# Designing a minibinder against an EFTu/EF1A C-terminal domain

The binder covers a surface of beta strands and flanking loops, where hydrophobic side chains lie among polar and charged ones. That surface belongs to a translation elongation factor EFTu/EF1A C-terminal domain-containing protein.

Target sequence: MKKIAGVSLYFLTEAEGGQKGLITEDFSTPVVFDVDQDLRFGLWSVVVKLHCKPSELRQAQGELYYLFHDSTEVPHHLLEPGNTFSLKTNRTIAKGRIESIIEK

Starting binder, 74 residues: DEFYREAKELAKEALGDDELELLRISKPVVLQNYDTGYTGEAIAYLYRDKNGKRWLVFAYYKDGKVEVEILPLN

Predicted structure:
């Protein structure tokens, strides 16, 4: 089952602790949902596909889905409109919000 | 196993804490790190330090050695 969410994103500046440079292409990274900061449902990578390059205000719209969406352990239920999240590597590179469910 | 133990020792060294408590182990995740250029699979460990602060430790092999990348989780 592949659940695809529409998302809005803000890419943190280096001064805010984000990545050097600006991500302008599709990418994959672990996600931490604000409602699951204790990682009760695990830590999983998502694929993010940007509709357009981020704006001058470092904002972008895109689509997000779990990389390993076929696993029965993947918490697809966290992909719910209104849920906020952070995209994390060795830095918090972006913050986002689930805006819609595009595909189920 | 050797990977887990080595990753933990590297994390203890980096954080200056001999009493890291393991809270969670991830399934393999994919990292895309533009600071270092690393793209590949990693295992993430969620640790709590002696002061109660939580850390994500991403561990992977690079050139036959275990490497870690550490992020505070607030």
């Amino acid at each position: 089952m592949k659940k695809i969410a529409g998302v809005s994103l803000y890419f943190l500046t280096e001064a805010e602790g984000g990545q050097k440079g600006l991500i302008t292409e599709d990418f994959s990274t672990p996600v931490v949902f604000d409602v699951d900061q204790d990682l009760r449902f695990g830590l999983w990578s998502v694929v993010v596909k940007l509709h357009c390059k981020p704006s001058e205000l470092r904002q972008a719209q895109g689509e997000l889905y779990y990389l390993f969406h076929d696993s029965t352990e993947v918490p697809h239920h966290l992909l719910e409109p209104g849920n906020t999240f952070s995209l994390k590597t060795n830095r918090t590179i972006a913050k986002g919000r689930i805006e819609s469910i595009i595909e189920k | 196993d050797e990977f887990y133990r080595e990753a933990k020792e590297l994390a203890k060294e980096a954080l200056g804490d001999d009493e890291l408590e393991l809270l969670r182990i991830s399934k393999p995740v994919v990292l895309q790190n533009y600071d270092t250029g690393y793209t590949g699979e990693a295992i993430a460990y969620l640790y709590r330090d002696k002061n109660g602060k939580r850390w994500l430790v991403f561990a992977y092999y690079k050139d036959g050695k275990v490497e870690v990348e550490i992020l505070p989780l607030n």

All structures and binding outcomes here are computer predictions, not measurements. Each candidate makes one substitution in the current lead, which is initially the starting binder.

## 1. N74D

The binder's terminal N74 only grazes target Q37. What does an acid do here?

Computed binding stays about level, and the lead is unchanged. D74 finds no lasting partner, so its charge probably matters little.

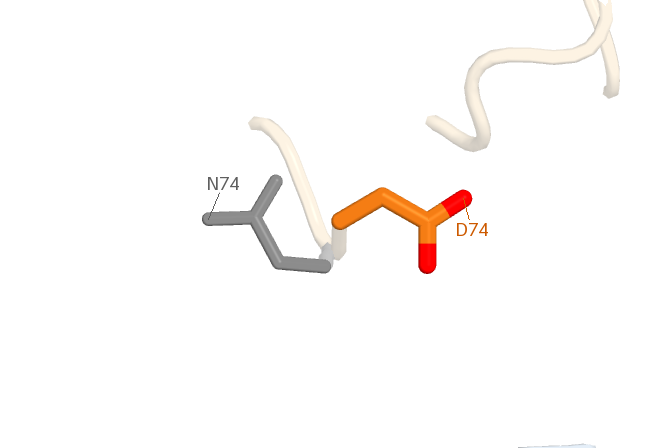
N74D, with no target residue near enough to draw; close-ups show old side chains gray, new ones orange and target residues blue. Throughout, dashed lines are the polar contacts of just the one model drawn; the text counts only contacts that most of the models share.

## 2. R54A

On binder strand 4, R54 forms a salt bridge with target D38 and hydrogen-bonds to the backbone of target Q37. What follows from trimming it to alanine?

Predicted binding hardly moves, and R54 stays. Alanine makes no steady contact, suggesting that these polar interactions are dispensable or offset by a new backbone bond between binder L73 and target K88.

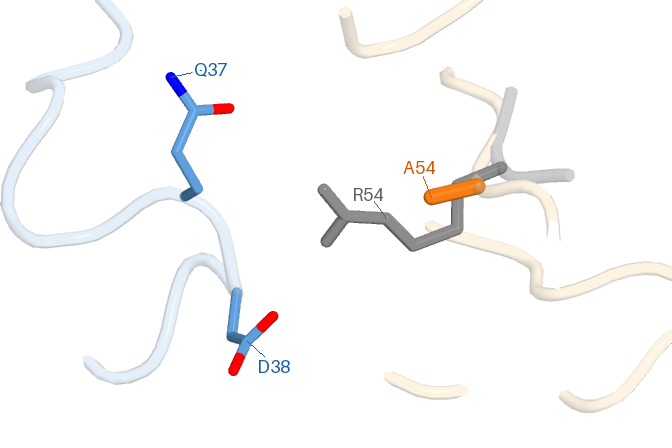
R54A with target Q37 and D38.

## 3. P28F

Binder loop residue P28 brushes target F68. How does phenylalanine compare?

Expected binding is similar, so proline remains. The ring rests against target W44 and F68, but binder K27 loses its salt bridge to target E73, possibly cancelling the benefit.

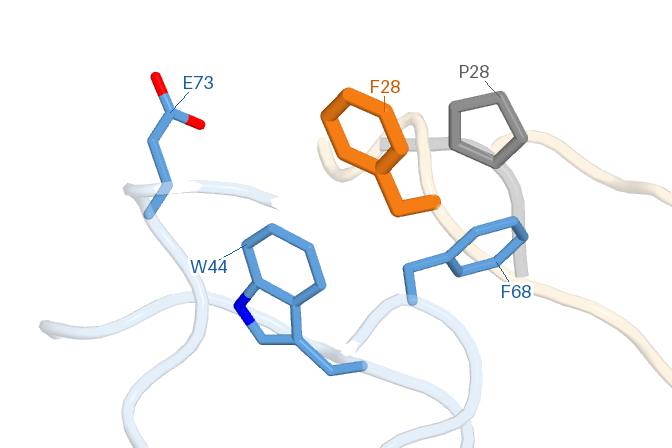
P28F with target W44, F68 and E73.

## 4. L71Y

L71, on binder strand 5, lies against target K88, N90 and R91. What happens with tyrosine?

Computed binding goes down sharply, and leucine stays. The candidate cannot be placed reliably on the target, so its contacts are unknown. The larger, rigid ring may not fit.

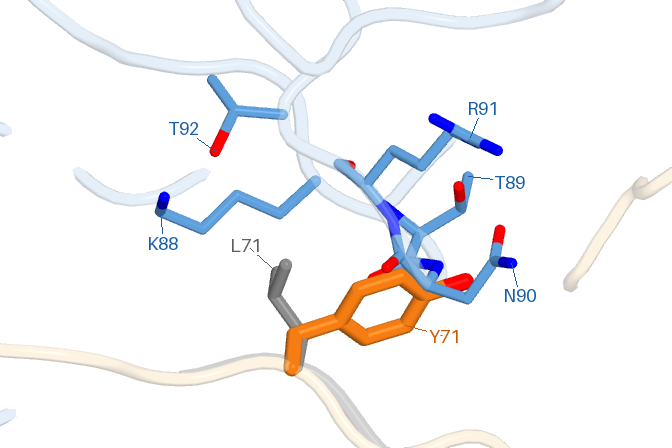
L71Y laid onto the earlier design's pose, with target K88, N90 and R91.

## 5. V30I

On binder strand 2, V30 touches target L67 and makes a backbone hydrogen bond to target S45. Does isoleucine change anything?

The prediction is essentially unchanged, and valine is retained. Isoleucine keeps both interactions, as seems reasonable for another beta-branched residue suited to strands.

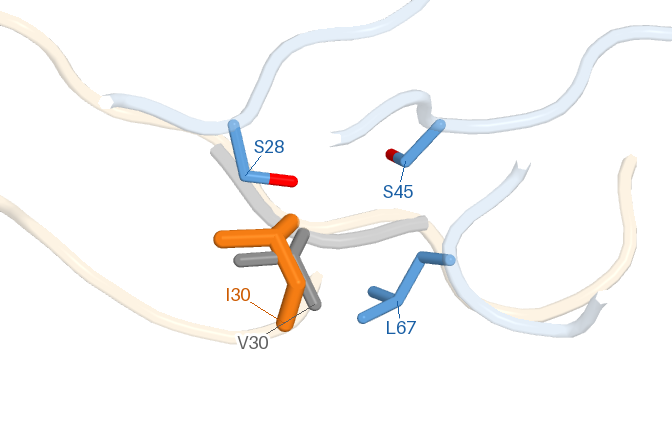
V30I with target S28, S45 and L67.

## 6. R24K

R24, on binder strand 1, skims target D38, L39 and R40. How does lysine fare?

Computed binding holds steady, leaving the lead as it is. Lysine leans on target L39 and preserves the positive charge, probably making this an even exchange.

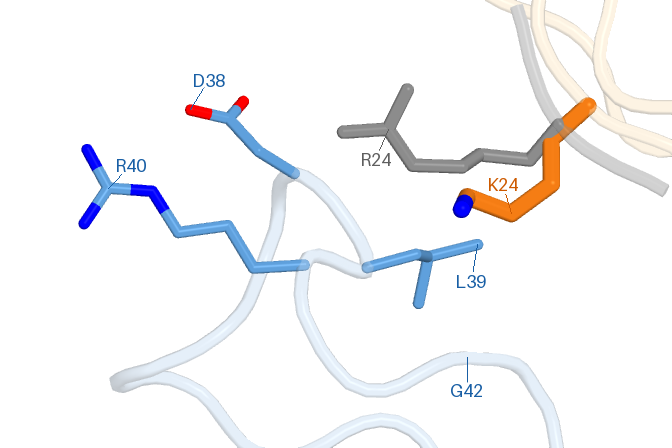
R24K with target D38, L39, R40 and G42.

## 7. E69D

E69, on binder strand 5, rests against target N90. What comes of shortening the acid?

Computed binding goes up, and E69D enters the current lead. Aspartate still touches target N90, and binder N33 now nestles against that residue too, although binder Q32 and D35 lose hydrogen bonds to the target backbone. The shorter chain may allow a closer fit around this loop.

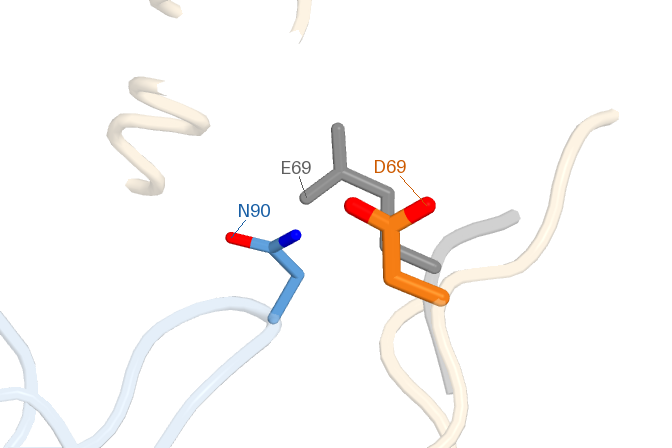
E69D with target N90.

## 8. D69H

The binder's new D69 contacts target N90. What if histidine takes its place?

This candidate is expected to be a weaker binder, so aspartate stays. Histidine also reaches target N90, while binder V30 loses target L67. Since all three residues tried here make the contact, small size combined with negative charge may be what distinguishes aspartate.

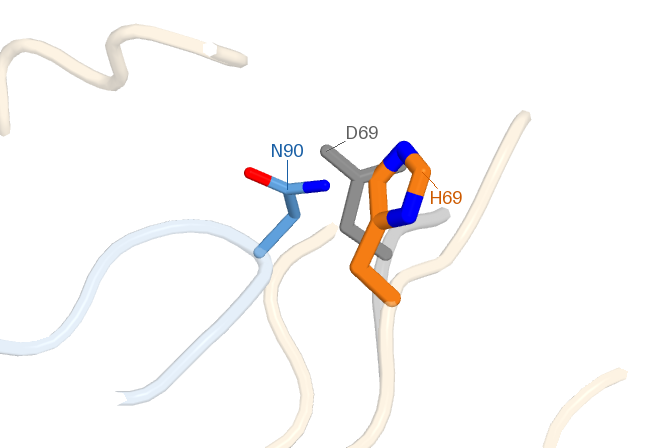
D69H with target N90.

## 9. N33T

N33, on binder strand 2, also lies against target N90. What is the effect of threonine?

Computed binding goes down, and asparagine is kept. Threonine maintains the contact, and binder L31 gains one with target P30, so the contacts do not explain the decline.

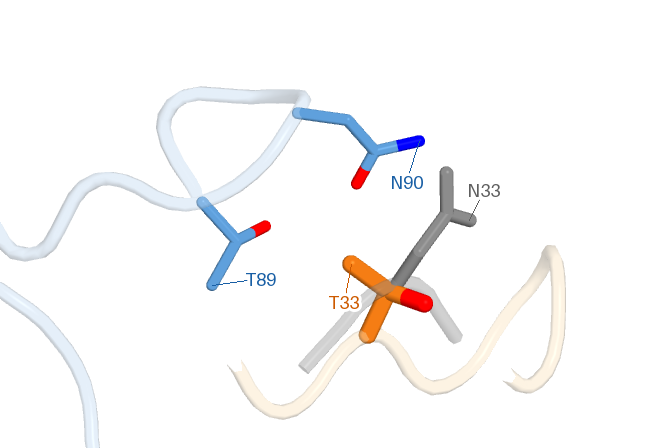
N33T with target T89 and N90.

## 10. D35A

Binder loop residue D35 hydrogen-bonds to target N90 and lies against target R91, forming a salt bridge. How does alanine compare?

A weaker binder is predicted, and D35 remains. Alanine holds no steady contact, and binder L73 parts from target K88. Losing the charge pair and hydrogen bond is the likely cost.

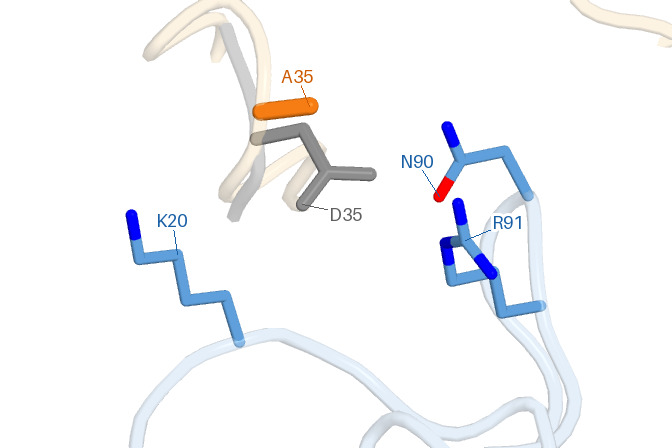
D35A with target K20, N90 and R91.

## 11. L73Q

In the binder's tail, L73 sits against target V32 and K88. What does a polar glutamine do?

The candidate is expected to be a stronger binder and becomes the current lead, carrying E69D/L73Q. Glutamine hydrogen-bonds to target K88 and to both the backbone and side chain of target Q37. Binder P72 adds a backbone bond to target K88, and binder N74 settles against target Q37. An amide can donate and accept hydrogen bonds, which probably anchors the tail better than leucine can.

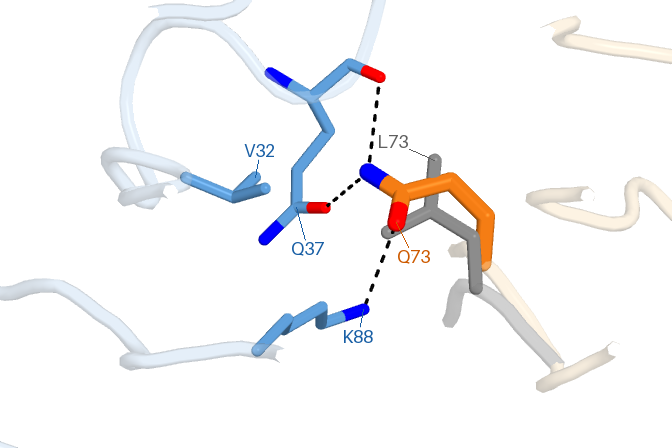
L73Q with target V32, Q37 and K88.

## 12. L46I

L46, on binder strand 3, touches target L39. Does switching to its isomer matter?

Computed binding drops steeply, so leucine stays. Isoleucine still meets target L39, but binder R54 loses contacts with target Q37 and D38, and binder N33 its packing against target N90. Branching nearer the backbone may shift how the binder sits.

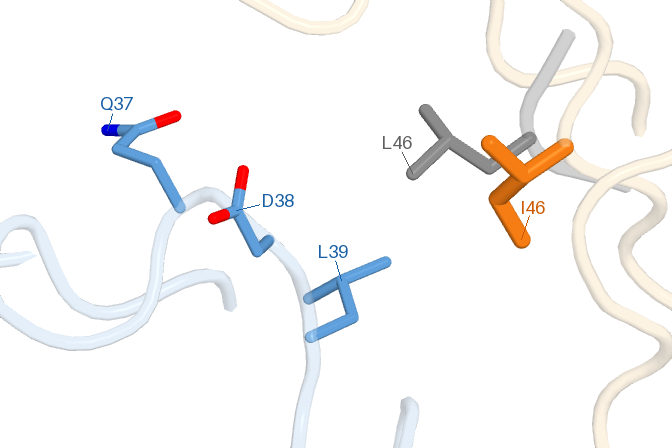
L46I with target Q37, D38 and L39.

## 13. V29P

V29, on binder strand 2, nestles against target P30 and L43. What happens with proline?

A much weaker binder is expected, and valine remains. Proline keeps target P30 but loses target L43, while binder L46 leaves target L39. With its constrained ring and no backbone NH, proline probably distorts the strand.

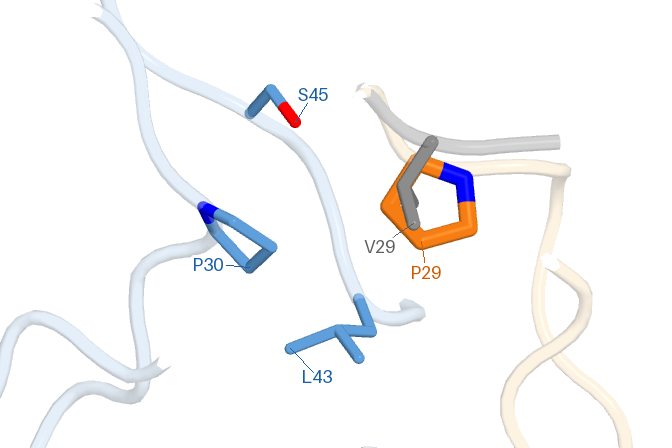
V29P with target P30, L43 and S45.

## 14. L46Y

Binder L46 still rests on target L39 in the current lead. How does tyrosine fare there?

Computed binding goes far down, and the substitution is dropped. Tyrosine touches target D38 and L39 and hydrogen-bonds to D38 and the Q37 backbone, while binder R54 and N74 lose contacts with that loop. Together with the isoleucine result, this suggests that leucine's shape matters more than added bonds.

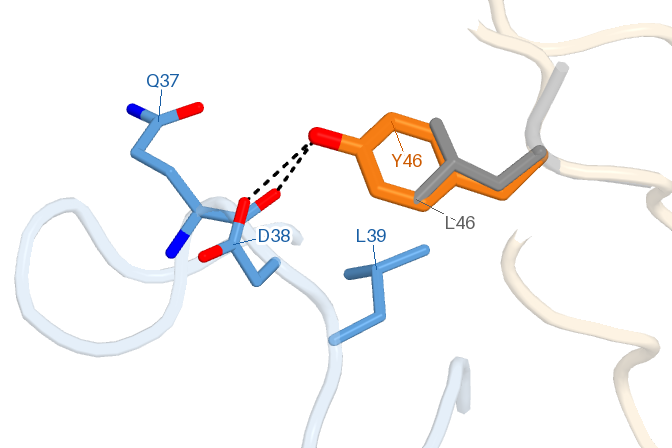
L46Y with target Q37, D38 and L39.

## 15. D35Q

Binder D35 pairs with target R91 and hydrogen-bonds to target N90. What does a longer, neutral amide do?

This candidate is expected to be a far weaker binder, so aspartate stays. Glutamine only brushes target E14, Q19, K20 and R91. As with alanine, the salt bridge disappears, suggesting that polarity alone cannot replace the short acid.

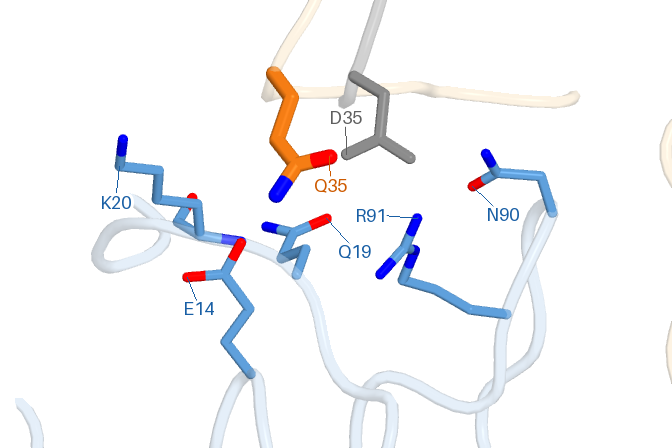
D35Q with target E14, Q19, K20, N90 and R91.

## 16. R24K

Binder R24 now lies against target L39 and hydrogen-bonds to its backbone. How does lysine compare in this setting?

Little changes in computed binding, and arginine is retained. Lysine merely grazes target L39 and R40, so arginine's hydrogen bond appears to contribute little.

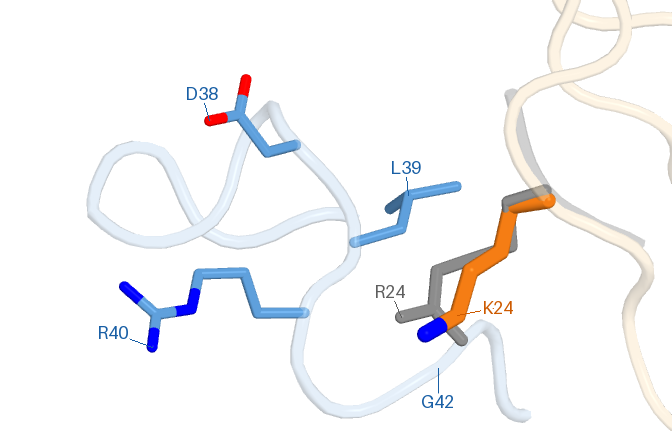
R24K with target D38, L39, R40 and G42.

## 17. Q32T

Q32, on binder strand 2, has only glancing contact with target F27, S28, T89 and N90. What follows from threonine?

Computed binding goes up, and Q32T joins the current lead. Threonine itself scarcely meets the target, but binder L46 gains contact with target D38 and binder F58 with target K88, while some other contacts lapse. The contacts give no clear explanation; threonine's preference for strands may help.

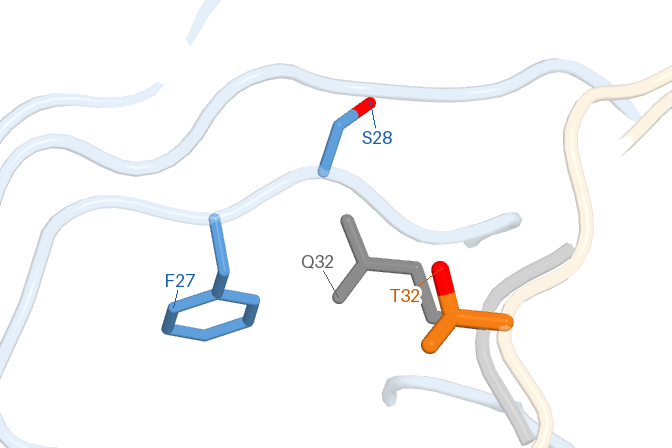
Q32T with target F27 and S28.

## 18. Y34F

Binder loop residue Y34 lies against target Q19, I23 and T89. What does removing its hydroxyl do?

Predicted binding is about the same, and tyrosine stays. Phenylalanine keeps those partners and adds target F27 and I93, while binder N33 loses a hydrogen bond to target N90. The hydroxyl seems unnecessary.

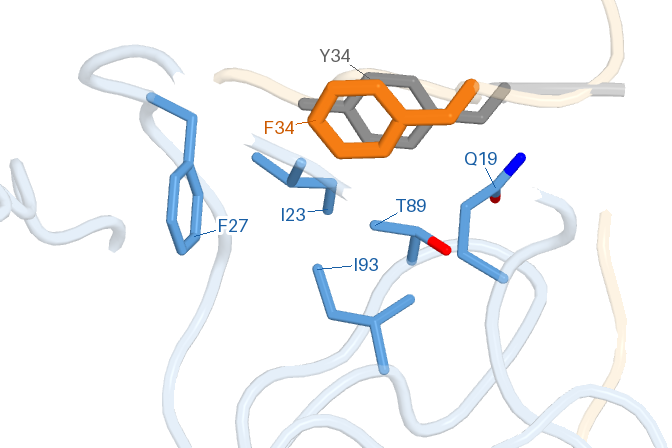
Y34F with target Q19, I23, F27, T89 and I93.

## The resulting design

The best design overall carries Q32T/E69D/L73Q. Its interface is modelled with confidence, and it is expected to be a much stronger binder than the starting design.

Final sequence: DEFYREAKELAKEALGDDELELLRISKPVVLTNYDTGYTGEAIAYLYRDKNGKRWLVFAYYKDGKVEVDILPQN

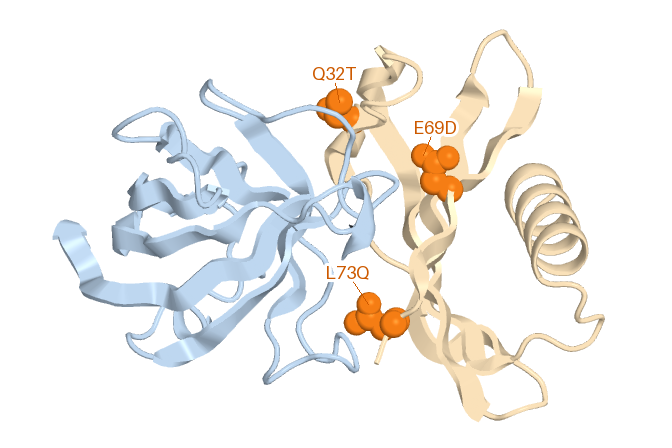
The whole final complex, with the target pale blue, the binder pale orange and side chains that differ from the start as orange spheres.

## What this target wants

The predictions favor closely fitting aliphatic side chains at three binder positions: V29 against target P30 and L43, L46 against target D38 and L39, and L71 against target N90 and R91. Around that last target loop they also favor short polar residues, namely binder N33, D69 and D35, the last forming a salt bridge with target R91. Glutamine at binder position 73, bonded to target Q37, and threonine at binder position 32 each raise computed binding.

The substitutions tried at binder positions 24, 28, 30, 34, 54 and 74 make little predicted difference, even when they add contacts. The predictions argue against proline at binder position 29, tyrosine at 46 or 71, isoleucine at 46, threonine at 33, histidine at 69 and removal of the acid at 35.